Student: The target is a thioesterase family protein from Mumia: MSGALRLEDLSGAEPDLVLTVPPEYEDGNGHVNIRHYFDLHARASDRAFERIGIHEPYRQAHELSVFSMEHRIRYLDEVLVGQDVAVYVRFLTRSPKIVHGMQMLFNATTGALANTFEFVEGHVSLAERRTVPWPNDVAARIDEAIVDGSAWPALPHEPGLALR

The starting nanobody, numbered sequentially along its chain, is: EVQLVESGGGLVQPGGSLTLSCAASGFIDRINFMAWYRQAPGKKRELVAGIFGNGFPTYMDSVKGRFTISRDNAKNSVYLQMNSLRAEDTAVYYCATAYRSRGEGYTVWGQGTLVTVSS

Structure prediction before any mutation:
């Protein structure tokens, strides 16, 4: 199993989402429908952005948010209804206005990595309708998260997205 | 660094019960998921049961309903209650976790405890 990332390799990190796959996630074959993988990753990323201070009070107090710019998802193994999932969000790098990361969704019942979700998110002013730099304190939290993630195992594959 | 000490293995008859214990010590401030794995001769190591820091448990399908994992965060310990044991549960059981030190992550395994289910 050389080079294969497993759930136990992430045991020191707290997952951003854990849950049991409910029956309504089924695609008719007992597997998770691909639209629900997107939902799982979106829910995990919401919690990860909350960790760095981008939450409802932040958006309301500052009229600032993040908008998705690019995603890349890879399906590596199956998840069945009734199995458990754990999603870990890793921030990889940033620019003054953009953040790049990768999310690992594990089948927590088997320990196998089921899919990865790479993202590029832009920081936007809702009032000005344009991208704006991260505030210094948010940028510092992103940088801390990037450093924390650098102690994780190597990524399961090379990132395919680039900062712009 | 983190050290894991397992106990509770032994010989038991089919249908019997056994409780495995795993205590974590050392630099443990970044431990979240703790788990039991097992490996029978000639087979791949497999995740048996695990438990996240918030108490959410997970189980491999073949042990669901028979095994119960629990944790005591005050003692940094994880327990595996094994009921209705079957011959196919015979294996060396390992406690495992990971931790982070000096910006590096390390997976840690105990030395294992043998469970033999035989009449």
């Amino acid at each position: 199993m050389s080079g294969a990332l497993r759930l136990e390799d992430l045991s020191g990190a707290e997952p951003d989402l854990v849950l049991t796959v409910p029956p309504e996630y089924e695609d008719g074959n007992g597997h998770v429908n691909i639209r629900h993988y997107f939902d799982l990753h979106a829910r995990a990323s919401d919690r990860a952005f909350e960790r760095i201070g981008i939450h409802e009070p932040y958006r309301q107090a500052h009229e600032l948010s993040v908008f998705s710019m690019e995603h890349r998802i890879r399906y590596l193994d199956e998840v069945l209804v009734g199995q458990d999932v754990a999603v870990y969000v890793r921030f990889l790098t940033r620019s003054p206005k953009i953040v790049h990361g990768m999310q690992m969704l594990f089948n927590a019942t088997t320990g196998a990595l089921a899919n990865t979700f790479e993202f590029v998110e832009g920081h936007v002013s809702l009032a000005e309708r344009r991208t704006v730099p991260w505030p210094n304190d948010v940028a510092a939290r992103i940088d801390e998260a990037i450093v924390d993630g650098s102690a994780w195992p190597a990524l399961p594959h090379e990132p395919g997205l680039a900062l712009r | 660094e983190v050290q894991l000490v397992e106990s509770g293995g032994g010989l038991v008859q089919p249908g019997g019960s056994l409780t495995l214990s795993c205590a974590a010590s050392g630099f443990i401030d970044r431990i979240n998921f703790m788990a039991w794995y097992r490996q029978a001769p000639g087979k791949k190591r497999e995740l048996v049961a695990g438990i996240f820091g918030n108490g959410f448990p997970t189980y491999m399908d073949s042990v669901k309903g028979r095994f119960t994992i629990s944790r005591d965060n005050a003692k940094n310990s994880v327990y595996l209650q094994m009921n209705s044991l079957r011959a196919e549960d015979t294996a060396v059981y390992y406690c495992a976790t990971a931790y982070r030190s000096r910006g590096e992550g390390y997976t840690v395994w105990g030395q294992g405890t043998l469970v033999t289910v035989s009449s």

Tutor: Every structure and binding outcome here is a prediction, with no experimental measurement behind it.

Student: Does the binder's G105P variant gain or lose affinity?

Tutor: It loses a great deal of predicted affinity. G105, in CDR3, makes a backbone hydrogen bond with target A151, and with proline no reliable binding mode emerges. Proline lacks an amide hydrogen and restricts the backbone, and either could disrupt that pairing.

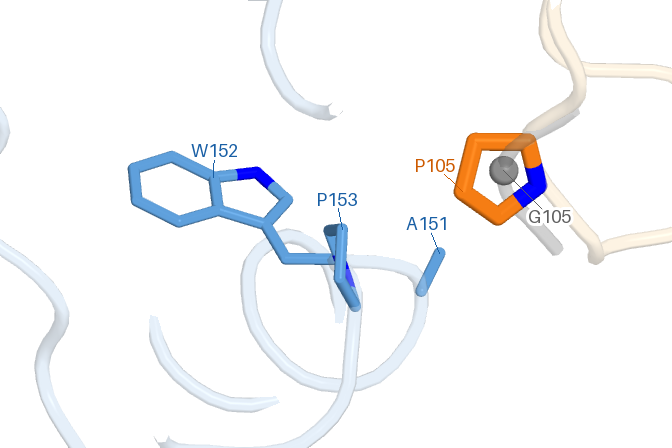
G105P beside target A151, W152 and P153, with the old residue gray, the new one orange and the target blue. Dashes in these pictures mark polar contacts in a single prediction; the text goes by what most predictions agree on, which may be fewer bonds.

Student: Should F33R go into the affinity-maturation round?

Tutor: Yes, it is predicted to boost binding and becomes the running best. In CDR1, F33 rests against target L7 and S11 and bonds to the S11 backbone. Arginine keeps only the L7 contact, and the binder also loses polar links to target D84, D148 and A151, so the contacts don't explain the gain.

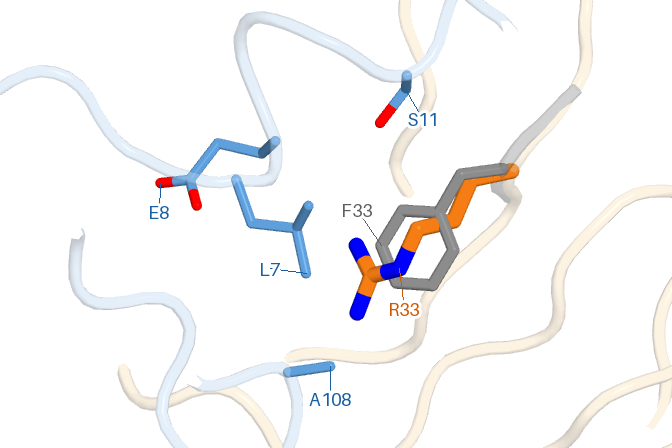
F33R near target L7, E8, S11 and A108.

Student: What is your verdict on R33Y with T58S?

Tutor: Very unfavourable; predicted binding drops sharply. R33 touches target L7, while T58, in CDR2, lies against target D84 and A108 and bonds to the A108 backbone. The variant can't be placed with confidence, and this step alone can't separate the two changes.

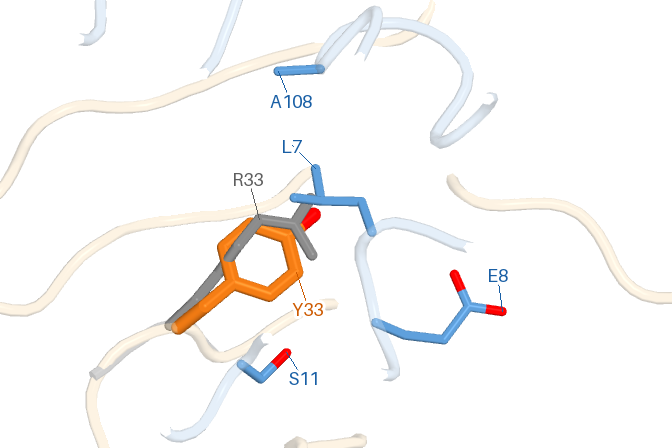
R33Y overlaid on the earlier pose, near target L7, E8, S11 and A108.

Student: Claim: T58I binds better than the running best. Agree or disagree?

Tutor: Disagree; it is predicted to bind far worse, with no dependable pose. Isoleucine keeps threonine's branching but lacks its hydroxyl, which probably costs the hydrogen bond to target A108.

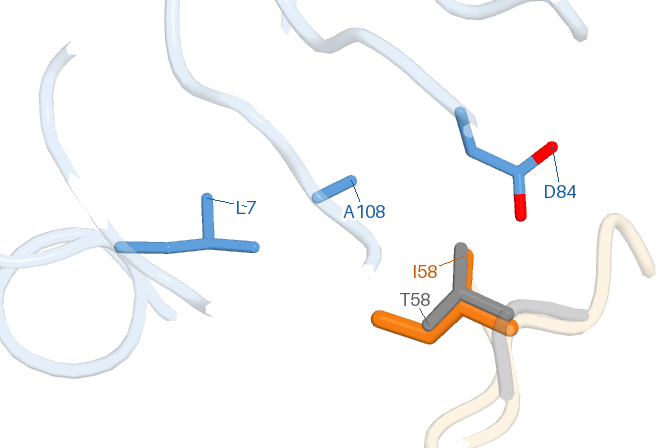
T58I beside target L7, D84 and A108.

Student: Does binding rise after T58M?

Tutor: No, predicted binding falls steeply, and the complex becomes uncertain. Methionine also lacks a hydroxyl, and its length may be awkward beside target D84 and A108.

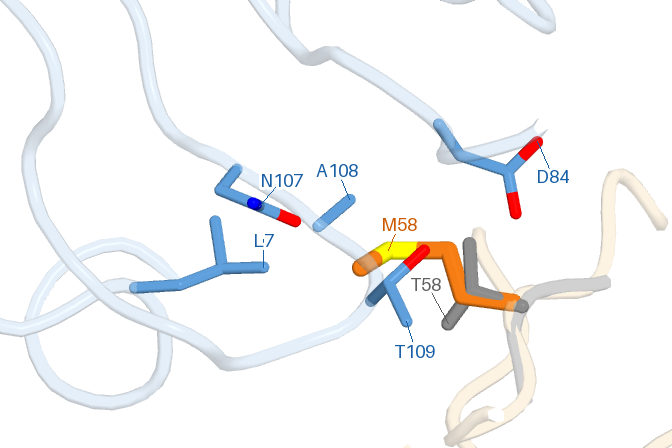
T58M overlaid on the earlier pose, near target D84, A108 and T109.

Student: Tell me whether A98L gains or loses affinity.

Tutor: It is predicted to lose heavily. A98, in CDR3, sits against target S11, whereas the leucine variant finds no convincing fit. There may be too little room for a larger side chain.

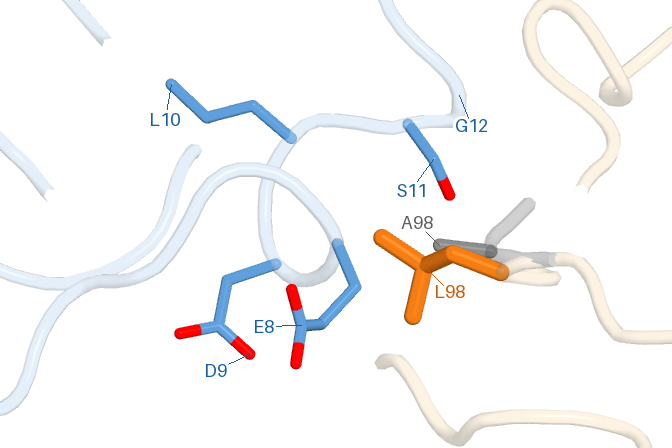
A98L beside target residues E8 through G12.

Student: Should F52Y be carried forward?

Tutor: No, it badly undermines modelled binding. F52, in CDR2, nestles against target P15, V18 and A86, and tyrosine leaves the docking unresolved. Burying a hydroxyl on that nonpolar patch is plausibly costly.

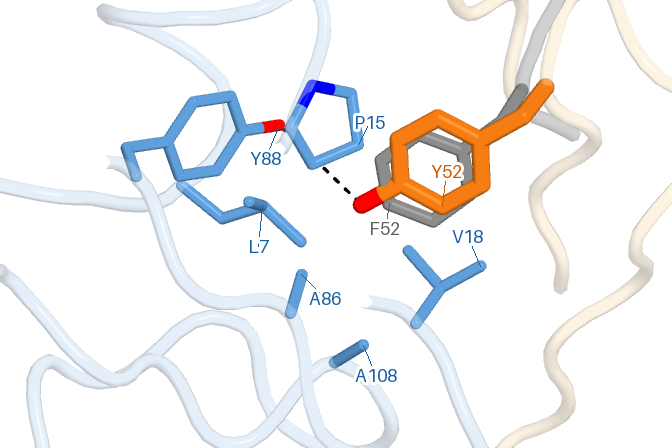
F52Y among target P15, V18, A86 and Y88.

Student: What verdict would you give R33Q?

Tutor: Unfavourable; computed binding goes far down, and no trustworthy pose remains. Glutamine is shorter and uncharged, and may not replace arginine's contact with target L7.

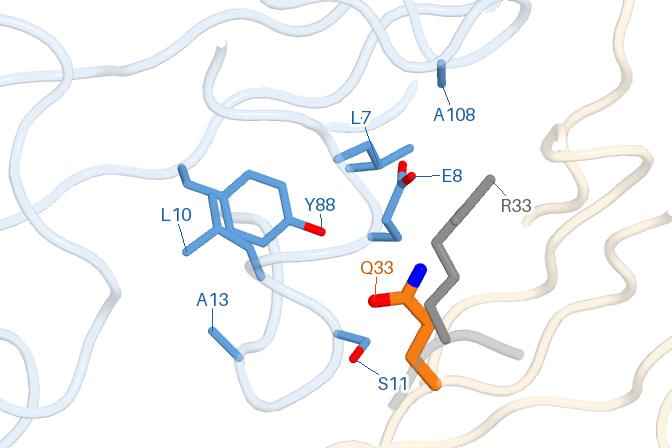
R33Q near target L7, E8 and S11.

Student: Claim: R33F with Y106E beats the running best. Do you agree?

Tutor: No, it is predicted to bind worse. F33 touches target L7 and regains its S11 contacts, and binder T58 again hydrogen-bonds to target D84. Position 106, in CDR3, has no lasting contact with either residue in place. These contacts don't explain the decline, though it fits the earlier preference for arginine; Y106E may also contribute.

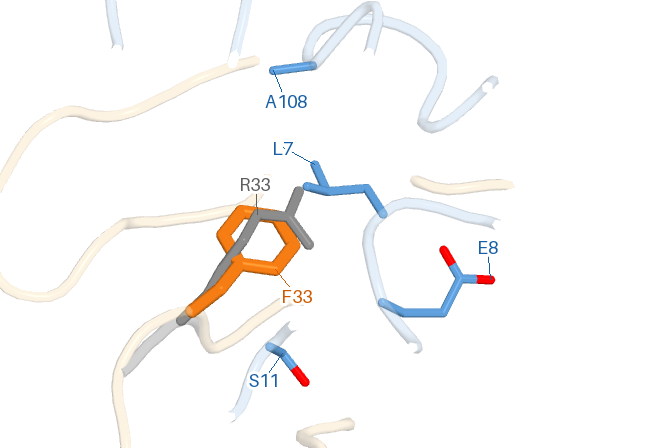
R33F near target L7, E8, S11 and A108.

Student: Determine whether binding rises after T58S alone.

Tutor: Yes, predicted binding rises, so the running best now carries F33R and T58S. Serine keeps threonine's contacts and adds hydrogen bonds to target D84 and the T109 backbone, perhaps because its hydroxyl turns more freely. Binder A98 and T107 also gain hydrogen bonds to target G12 and D9, respectively. This points to R33Y as the trouble in the earlier pair.

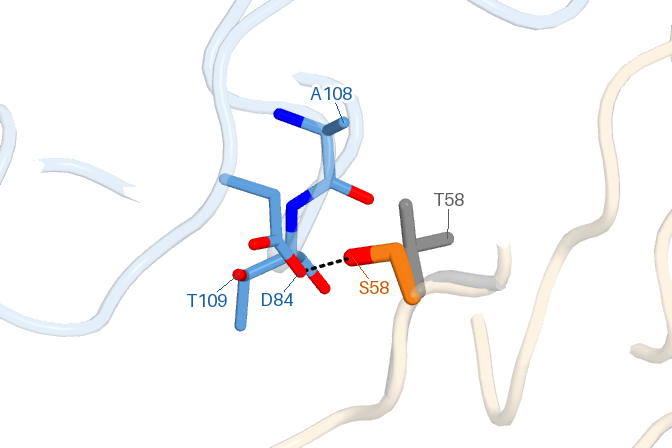
T58S beside target D84, A108 and T109.

Student: Does Y99F gain or lose affinity?

Tutor: It loses predicted affinity. Y99, in CDR3, only grazes target G12, and phenylalanine makes no persistent contact. Binder N32 gains contacts with G12, but binder T107 loses its bond to target D9, so the tyrosine hydroxyl may help position the loop.

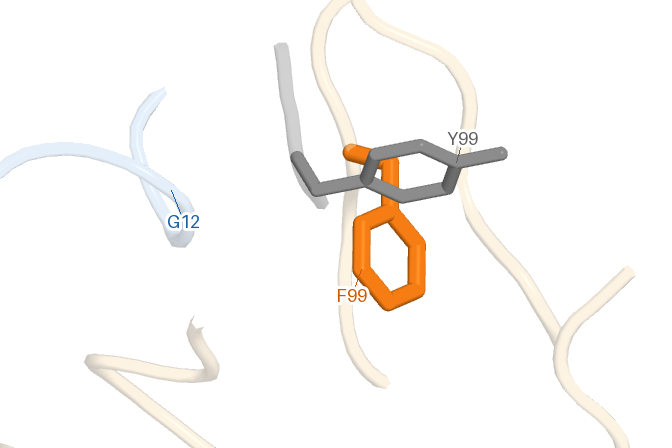
Y99F near target G12.

Student: Should S58R go into the maturation round?

Tutor: No, it is expected to weaken binding severely. Serine's bonds to target D84, A108 and T109 give way to an uncertain pose. Arginine could in principle pair with aspartate, but it is probably too large for this spot.

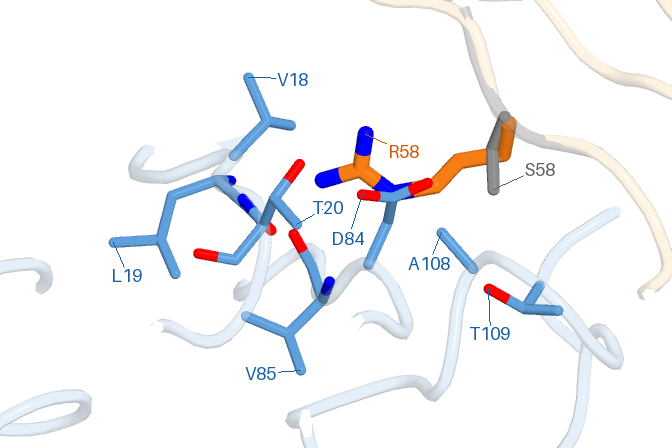
S58R overlaid on the earlier pose, near target D84, A108 and T109.

Student: How would you judge N54F with Y99F?

Tutor: Strongly unfavourable for predicted binding. N54, in CDR2, just brushes target V18, as Y99 does target G12, yet the variant has no credible placement. Y99F alone costs less, which suggests that N54F adds harm.

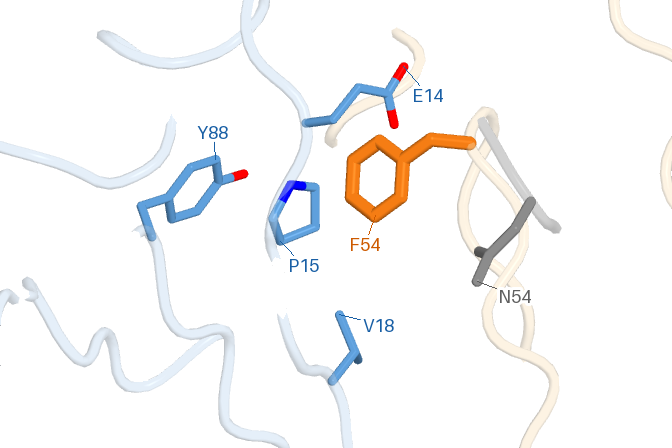
N54F near target E14, P15, V18 and Y88.

Student: Claim: N54F alone improves on the running best. Agree?

Tutor: Disagree; modelled binding is far worse, so this change is enough to unsettle the complex. The slight contact with target V18 doesn't explain that, though the loop may need a small or polar residue.

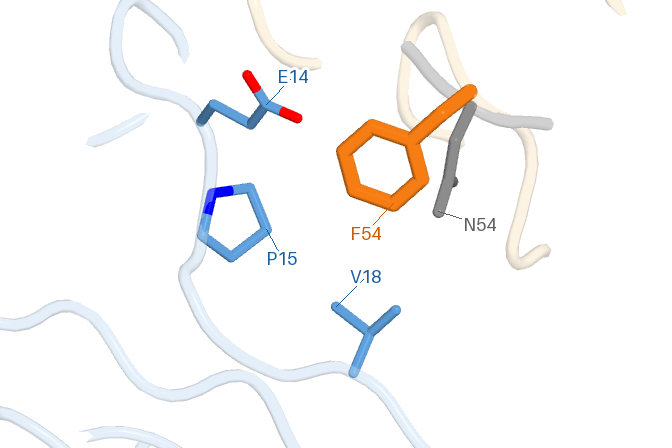
N54F overlaid on the earlier pose, near target E14, P15 and V18.

Student: Does binding rise with R33Y and N54F together?

Tutor: No, it is predicted to plunge. In the running best, R33 touches target L7 and S11 and bonds to the S11 backbone, while N54 skims target V18. No clear pose survives, and since N54F does that alone, tyrosine's share is unknown.

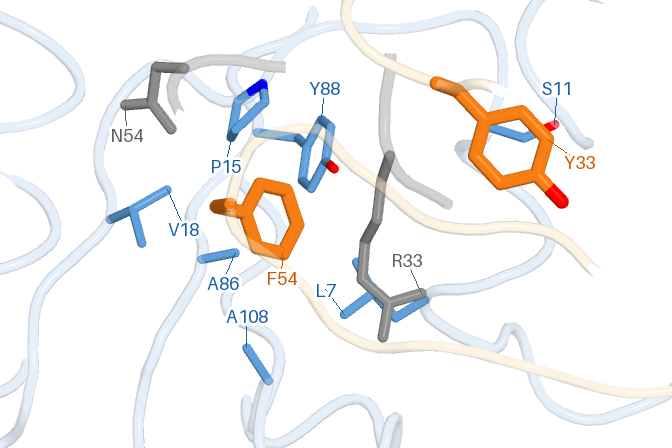
R33Y and N54F near target L7, S11, P15 and V18.

Student: Tell me whether N32D gains or loses affinity.

Tutor: It loses much of its computed affinity. N32, in CDR1, pairs backbones with target S11 and leans on target A13; with aspartate the placement is doubtful. The shape is similar, so the new charge is the likely cause, perhaps repelled by target E14.

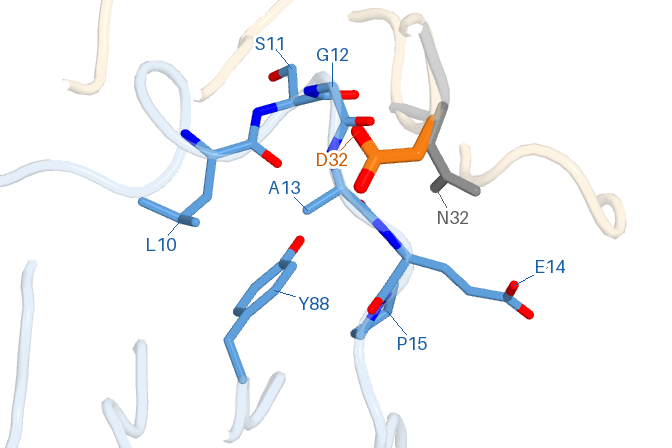
N32D overlaid on the earlier pose, near target S11, A13 and E14.

Student: Should S58T with A98G be carried forward?

Tutor: Yes, the pair is predicted to boost binding and becomes the running best. Threonine retains its packing and the bond to target A108 but gives up the hydrogen bonds to target D84 and T109. Glycine trades alanine's contact with target S11 and bond to G12 for fleeting contacts with E8, S11 and G12, while binder T107 now rests against target E8. Since serine beats threonine when A98 is present, A98G probably supplies the gain, perhaps by letting CDR3 settle differently.

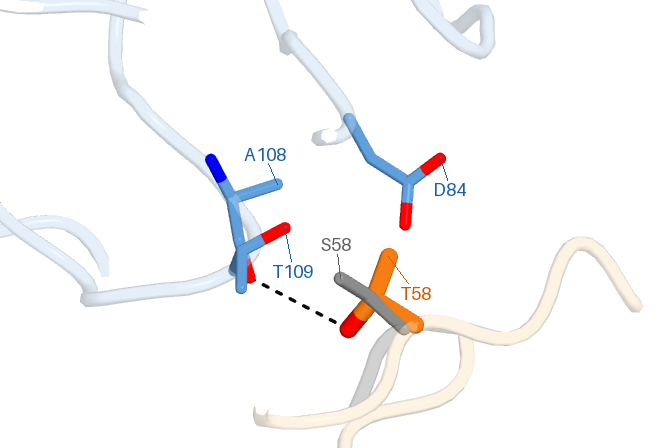
S58T beside target D84, A108 and T109.

Student: What is your verdict on F52V?

Tutor: Unfavourable; predicted binding goes down greatly. F52 spans target P15, V18, A86 and A108, while the valine variant has no assured binding mode. Valine is nonpolar too, but probably too small to cover that patch.

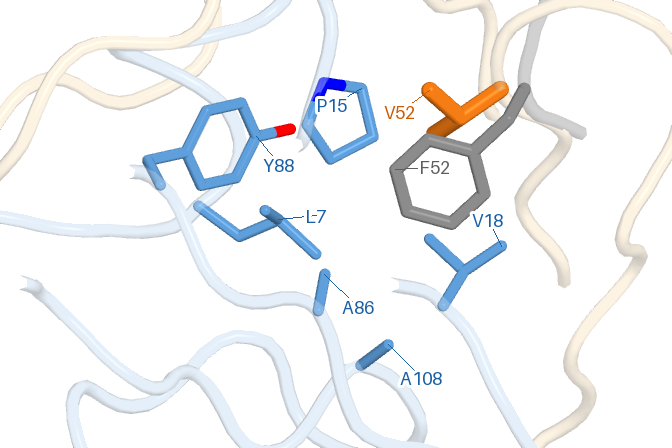
F52V overlaid on the earlier pose, among target P15, V18, A86 and A108.

Student: Which design is best overall?

Tutor: The one carrying F33R and A98G, with threonine restored at 58. It has a confidently modelled interface and is predicted to bind far better than the start: EVQLVESGGGLVQPGGSLTLSCAASGFIDRINRMAWYRQAPGKKRELVAGIFGNGFPTYMDSVKGRFTISRDNAKNSVYLQMNSLRAEDTAVYYCATGYRSRGEGYTVWGQGTLVTVSS

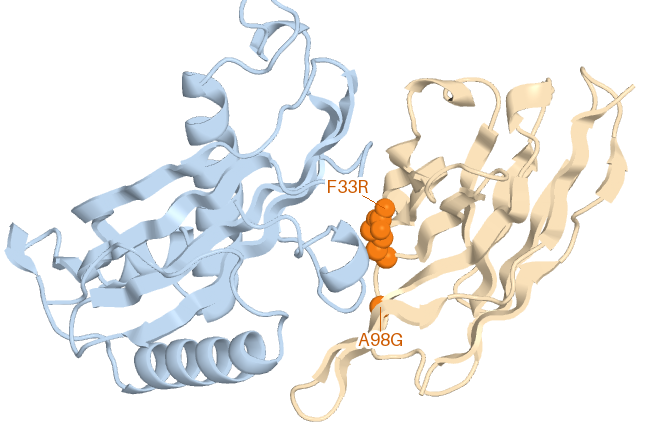
The final complex, with the target pale blue, the binder pale orange and the changes F33R and A98G as orange spheres.

Student: What does this target want from a binder?

Tutor: The predictions favour phenylalanine at binder position 52 on the target's nonpolar P15, V18 and A86 patch, and a small hydroxyl residue, serine or threonine, at 58 beside target D84 and A108. Along target L7 to A13, they favour neutral asparagine at 32, arginine at 33 and a tiny residue at 98, apparently glycine. Binder Y37, L47, F56, K64, R100 and T107 also make contacts, but their alternatives are untested.

The predictions argue against larger side chains at 58 or 98, tyrosine or valine at 52, aspartate at 32, and glutamine or aromatic rings at 33. They also favour keeping N54, Y99 and G105, even though these have little direct contact with the target in the final model.